The target is a DUF6968 domain-containing protein from Nocardia.

Target sequence: MVPTACSLALADLHASRHRVAGMTTWELGEPVATRELRKGENSVTVVFGKPQQAEGGGYYCPVRVDGIEADPTTRAIFGMDSVQALIEAMSFAGRVLEATGEYTFEGGPDLGFPRG

Starting minibinder: PVFEMYPPLDVPVIARAEGNIVTFEFQTAEQAKEHAKPIKKEVKEAGVKIKVRVDGNKIVGETEGGEPISLALFLKMLKILLEAFYTLKLKRQ

All structures and binding effects described here are computed predictions rather than measurements.

## Pro8→Tyr and Glu83→Leu

Problem: How does the binder fare with Pro8→Tyr in a loop and Glu83→Leu in helix 2?

Solution: The pair is predicted to weaken binding. Pro8 rests against target Trp26, whereas tyrosine, in a shifted pose, spans target Met23 through Trp26 and makes a backbone hydrogen bond to Arg75. Leu83 still touches target Phe92 and Arg95 but loses glutamate's Val96 contact and Arg95 salt bridge. Neither mutation can be blamed alone, and the starting design remains the parent.

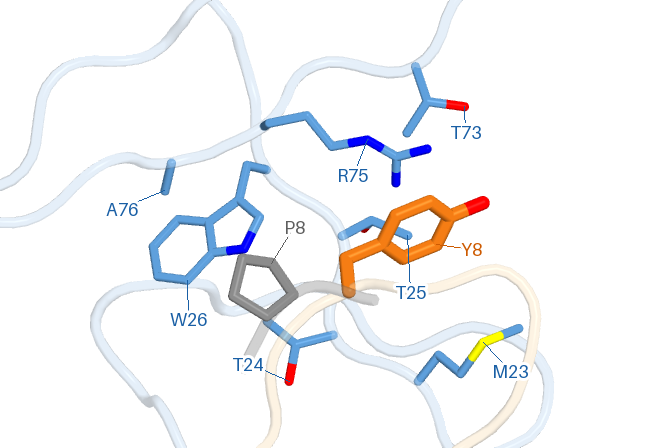
Pro8→Tyr, with the old side chain gray, the new one orange, and target residues including Trp26 and Arg75 blue. Only one of the repeated predictions is pictured each time, with dashes for its possible hydrogen bonds; a bond that most other predictions lack is treated as absent in the text.

## Tyr6→Trp and Tyr86→Asn

Problem: What follows from combining the binder loop mutation Tyr6→Trp with Tyr86→Asn in helix 2?

Solution: This mutant is far inferior by the score. In the parent, Tyr6 only grazes target Arg17, while Tyr86 lies against target Arg75, Phe92 and Val96. Losing that ring is a plausible cause, but the mutations come together and the mutant cannot be placed reliably.

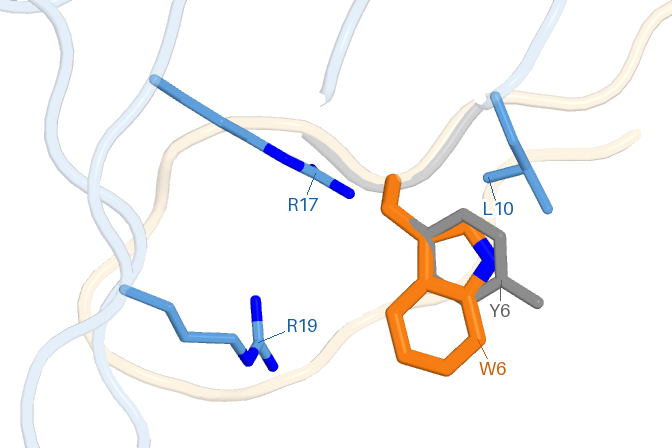
Tyr6→Trp, overlaid on the parent's pose, with target Leu10, Arg17 and Arg19.

## Tyr86→Arg

Problem: What does Tyr86→Arg alone do to the binder?

Solution: It is predicted to be severely damaging, again leaving the binding geometry uncertain. Arginine would replace an aromatic ring beside target Phe92 and Val96 and bring positive charge near Arg75. Both replacements at binder position 86 suggest that this patch prefers a broad, largely nonpolar ring.

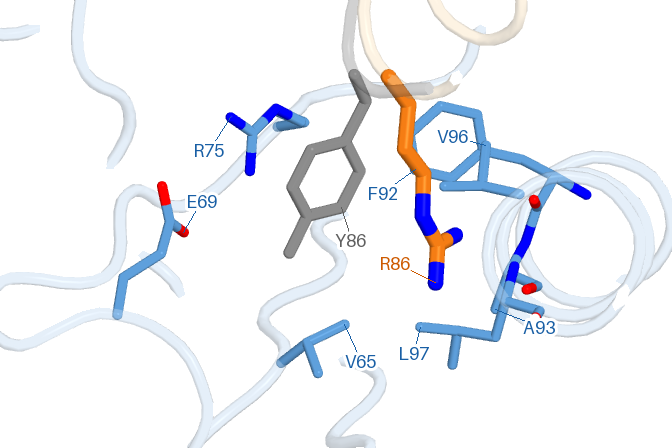
Tyr86→Arg, overlaid on the parent's pose, with target Arg75, Phe92 and Val96.

## Tyr6→Lys

Problem: How does the binder's loop respond to Tyr6→Lys?

Solution: The mutation is predicted to strengthen binding greatly, and this mutant becomes the parent. A faint contact with target Arg17 gives way to a faint one with Gly22, and the binder repositions. These marginal contacts do not explain so large a gain.

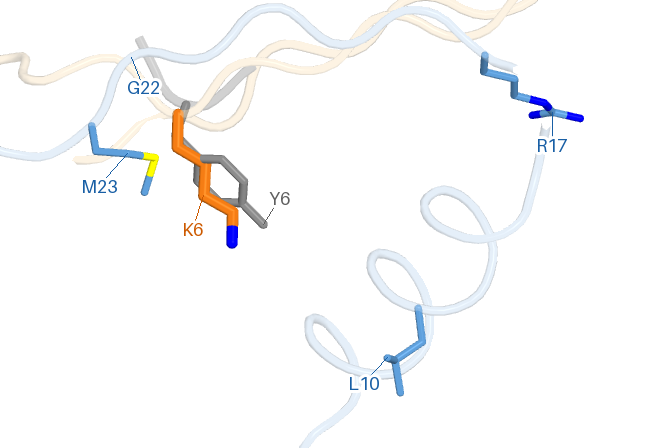
Tyr6→Lys with target Arg17, Gly22 and Met23.

## Glu42→Arg

Problem: What happens when Glu42→Arg reverses a charge in the binder's helix 1?

Solution: Binding is predicted to weaken. Glu42 forms a salt bridge with target Arg95; arginine instead leans on that residue and hydrogen-bonds to its backbone, bringing like charges together. As the pose changes, binder Met5 reaches target Leu13, but binder Glu83 loses its own bridge to Arg95 and binder Lys79 leaves target Ile77. The lost charge pairs probably outweigh the gains.

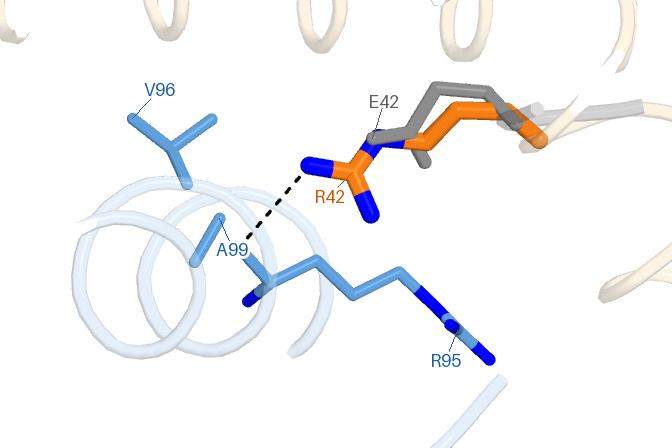
Glu42→Arg with target Arg95, Val96 and Ala99.

## Arg16→Thr

Problem: What is the effect of Arg16→Thr in the binder's second strand?

Solution: The mutant is inferior by the score. Neither side chain keeps a consistent contact with the target, so although the binder moves, the contacts offer no explanation.

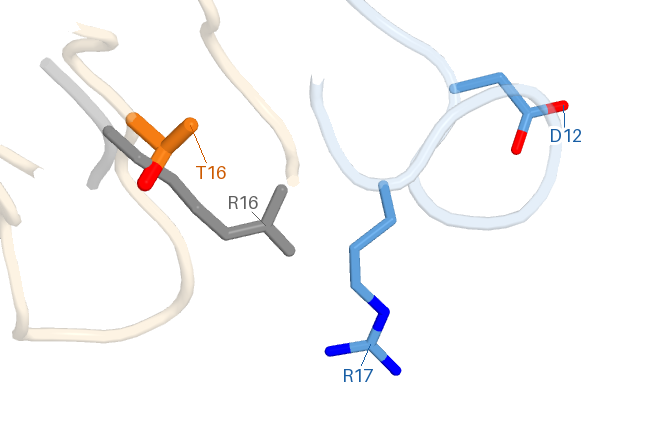
Arg16→Thr with target Asp12 and Arg17.

## Leu82→Val

Problem: How does Leu82→Val, in the binder's helix 2, compare with the parent?

Solution: It is predicted to be very damaging. Leucine touches target Phe92, and valine adds Arg75 and Ile77. Binder Lys89 and Leu90 gain contacts with target Glu69 and Ile68, but binder Glu83 stops packing against target Arg95, and binder Tyr86 loses a hydrogen bond to target Glu69. Valine branches close to the backbone, which may suit this helix poorly despite the added contacts.

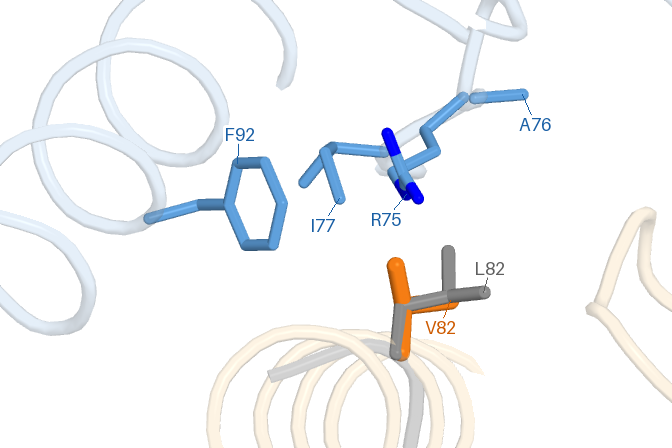
Leu82→Val with target Arg75, Ile77 and Phe92.

## Glu42→Arg and Lys79→Asn

Problem: What if Glu42→Arg is paired with Lys79→Asn in the binder's helix 2?

Solution: The combination is predicted to be advantageous, and both mutations enter the parent. Lys79 contacts target Ile77 and Phe92, with a salt bridge to Glu88 and a hydrogen bond to Ser91. The shorter asparagine sits against target Ile77 and Phe78, hydrogen-bonding to the strand backbone at Phe78. Arg42 again trades its salt bridge for packing against target Arg95.

The binder resettles: its Leu78 and Leu82 meet target Phe78, and its Leu71 meets target Gly57. Binder Leu82 leaves target Phe92, and binder Glu45 and Lys76 lose salt bridges to target Arg95 and Glu88. Since Glu42→Arg alone is inferior in the same parent, Asn79 appears to make the difference, at least alongside Arg42, perhaps by drawing the helix toward the target's strand.

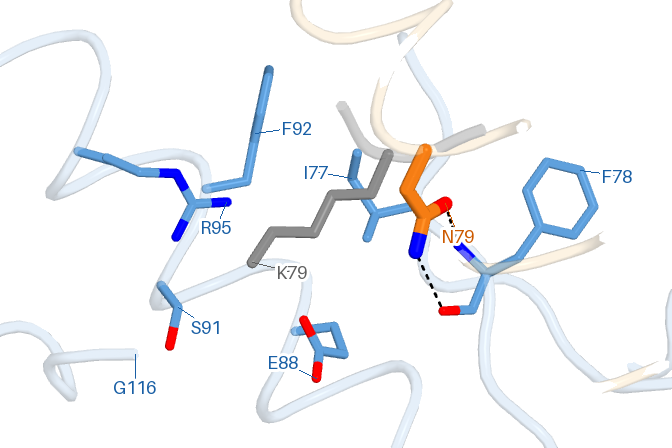
Lys79→Asn with target Ile77, Phe78, Glu88 and Ser91.

## Arg42→Ile

Problem: How does the new parent respond to Arg42→Ile?

Solution: The mutation is predicted to weaken binding. Arginine reaches target Arg95, whereas isoleucine finds no lasting partner. In this pose, packing by the long side chain seems worth more than relief from charge repulsion.

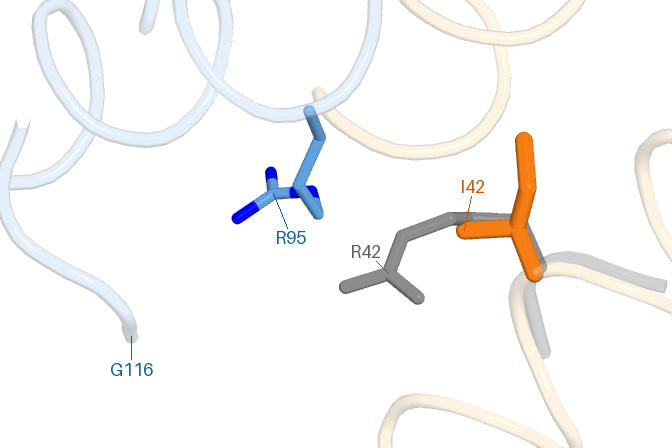
Arg42→Ile with target Arg95 and Gly116.

## Gln93→Val

Problem: What comes of Gln93→Val at the binder's C-terminus?

Solution: It is predicted to be tolerated, without displacing the parent. Glutamine skims target Ile68 and Glu69, while valine settles against Ile68. A small hydrophobic contact may count for little at a potentially mobile chain end.

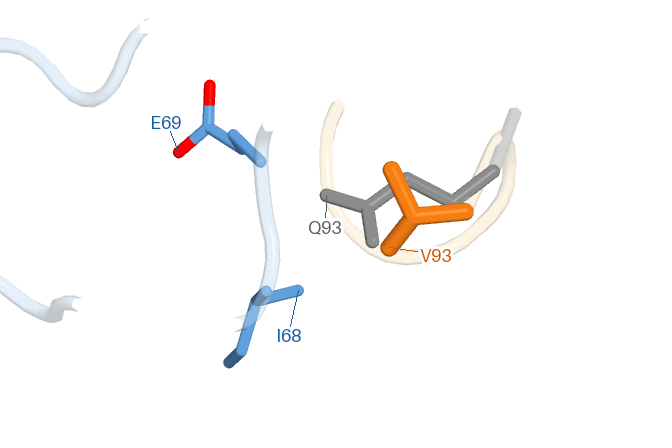
Gln93→Val with target Ile68 and Glu69.

## Glu83→Ile

Problem: What does Glu83→Ile do in the binder's helix 2?

Solution: The mutant is about level with the parent by the score, so glutamate stays. Isoleucine keeps contact with target Phe92 and Arg95 but gives up Val96 and the Arg95 salt bridge. Binder Leu82, Leu90 and Lys91 gain contacts with target Phe92, Thr100 and Ala99, while binder Arg42 and Lys89 lose packing. These changes may roughly cancel.

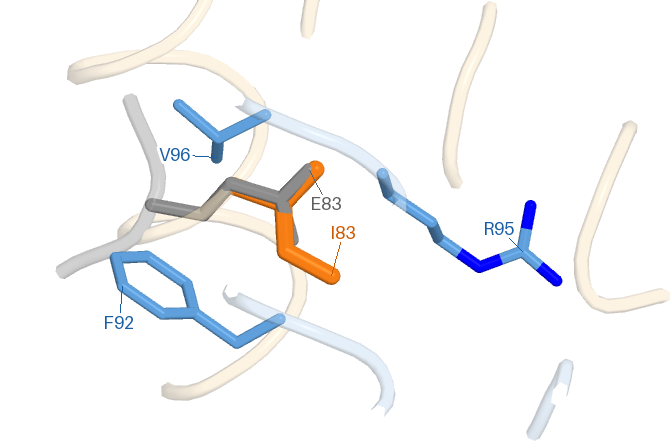
Glu83→Ile with target Phe92, Arg95 and Val96.

## Arg16→Asp

Problem: How does the charge reversal Arg16→Asp affect the binder?

Solution: Predicted binding is essentially unchanged, and the parent stands. Where arginine has no regular partner, aspartate forms a salt bridge with target Arg17 in an altered pose. The attraction may only repay the cost of taking both charges partly out of water.

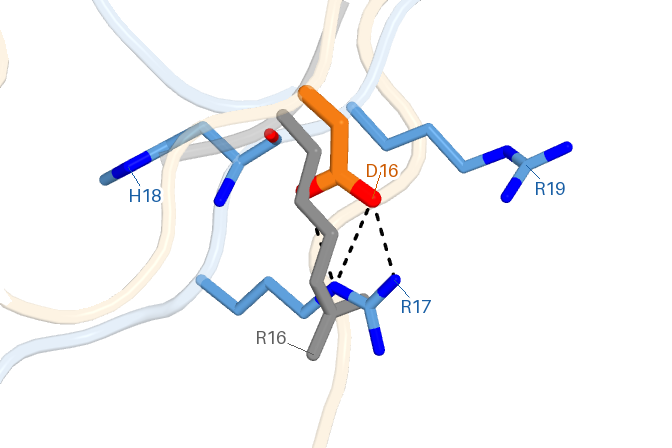
Arg16→Asp with target Arg17, His18 and Arg19.

## Pro8→Ser

Problem: What is the result of Pro8→Ser in the binder's loop?

Solution: It is predicted to be neutral and is not kept. Serine retains little of proline's contact with target Trp26, but binder Pro7 gains a backbone hydrogen bond there. Binder Asp10 and Leu90 also engage target Arg75 and Thr100, while binder Asn79 and Lys89 lose packing against target Ile77 and Glu69. The gains apparently offset the losses.

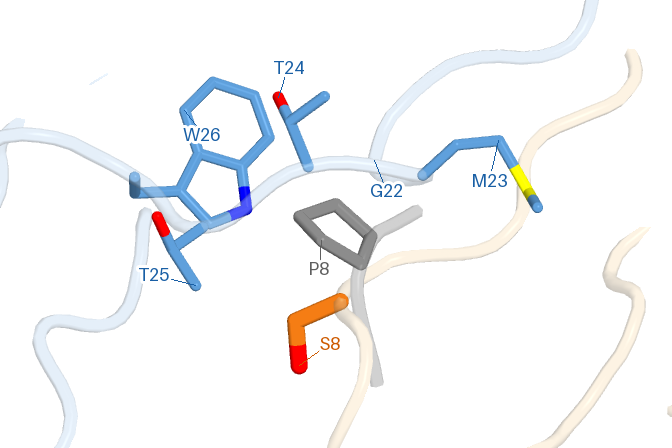
Pro8→Ser with target Gly22 through Trp26.

## Asn79→Tyr

Problem: Where does Asn79→Tyr, in helix 2, leave the binder?

Solution: The mutant is far inferior by the score. Asparagine fits against target Ile77 and Phe78 and bonds to the latter's backbone; with tyrosine, no dependable model of the complex emerges. The bulky ring probably forfeits that hydrogen bond and crowds the strand.

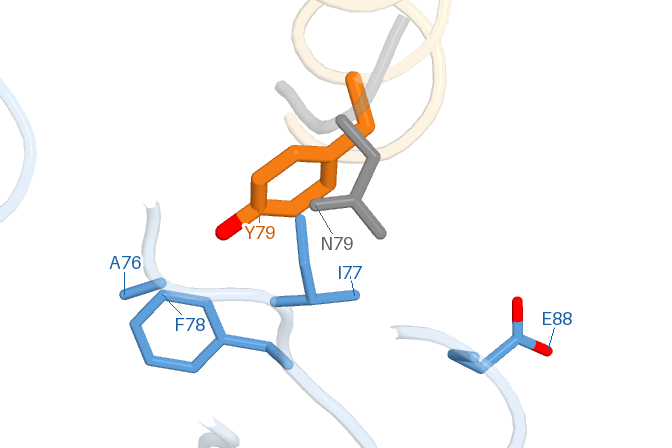
Asn79→Tyr with target Ile77, Phe78 and Glu88.

## Leu82→Ala

Problem: What happens with Leu82→Ala in the same binder helix?

Solution: This mutant is superior by the score and becomes the parent. Leucine lies against target Phe78, whereas alanine only brushes Ala76, Ile77 and Phe92. Binder Asp10 gains a salt bridge to target Arg75, and binder Leu90 reaches target Thr100. Small and helix-favoring, alanine may let the surfaces settle together in a way valine does not, though the two are tested in different parents.

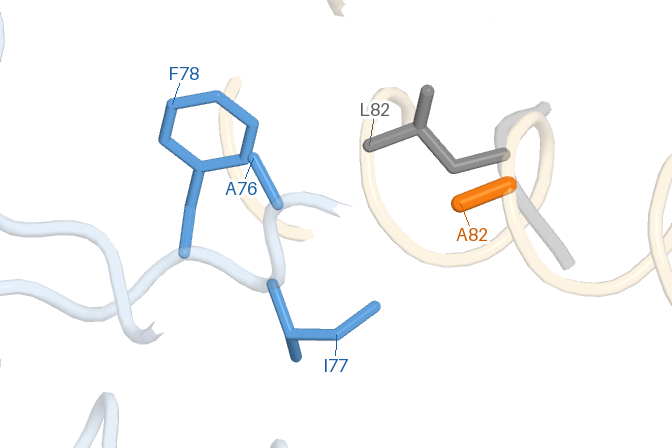
Leu82→Ala with target Ala76, Ile77 and Phe78.

## Leu90→Val

Problem: How does Leu90→Val fare near the end of the binder's helix 2?

Solution: It is predicted to be tolerated, and the parent keeps leucine. Valine holds on to target Val96 and Thr100 but no longer reaches Ile68. Binder Lys89 also moves away from the like charge of target Arg75, which may compensate.

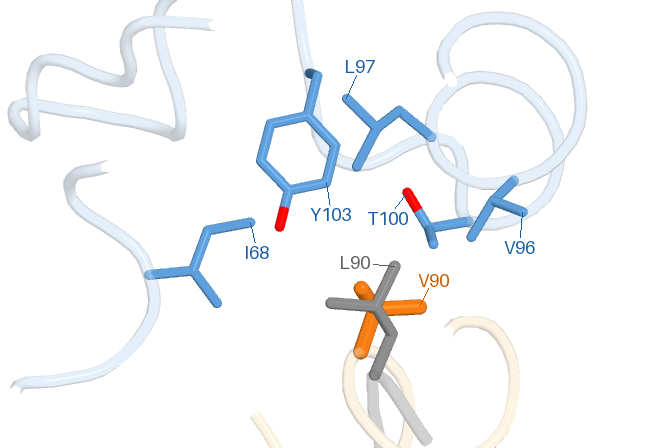
Leu90→Val with target Ile68, Val96 and Thr100.

## What the target wants

The best design overall carries Tyr6→Lys, Glu42→Arg, Lys79→Asn and Leu82→Ala. It is far superior to the start by the score, with a confidently modelled interface.

Final sequence: PVFEMKPPLDVPVIARAEGNIVTFEFQTAEQAKEHAKPIKKRVKEAGVKIKVRVDGNKIVGETEGGEPISLALFLKMLNILAEAFYTLKLKRQ

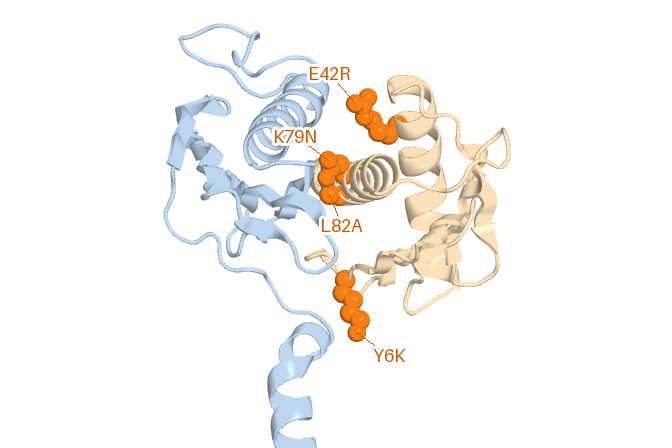
The final complex, with the target pale blue, the binder pale orange, and side chains that differ from the start as orange spheres.

The predictions favor an interface carried by the binder's helix 2. Its nonpolar Leu71, Ala72, Leu75 and Leu78 cover the target around Phe78 and Met80, though none is varied here. Further along, the binder does best with asparagine at 79 bonding to the target's backbone, a small alanine at 82, and aromatic Tyr86 against target Arg75, Phe92 and Val96. Binder position 83 accepts glutamate or isoleucine, and 90 accepts leucine or valine.

Elsewhere on the binder, the predictions favor lysine over tyrosine at 6, for unclear reasons, and arginine at 42 when paired with Asn79. They argue against tyrosine at 79, valine at 82, arginine and probably asparagine at 86, isoleucine at 42 and threonine at 16. They appear to reward a good fit of the whole helix more than any added salt bridge.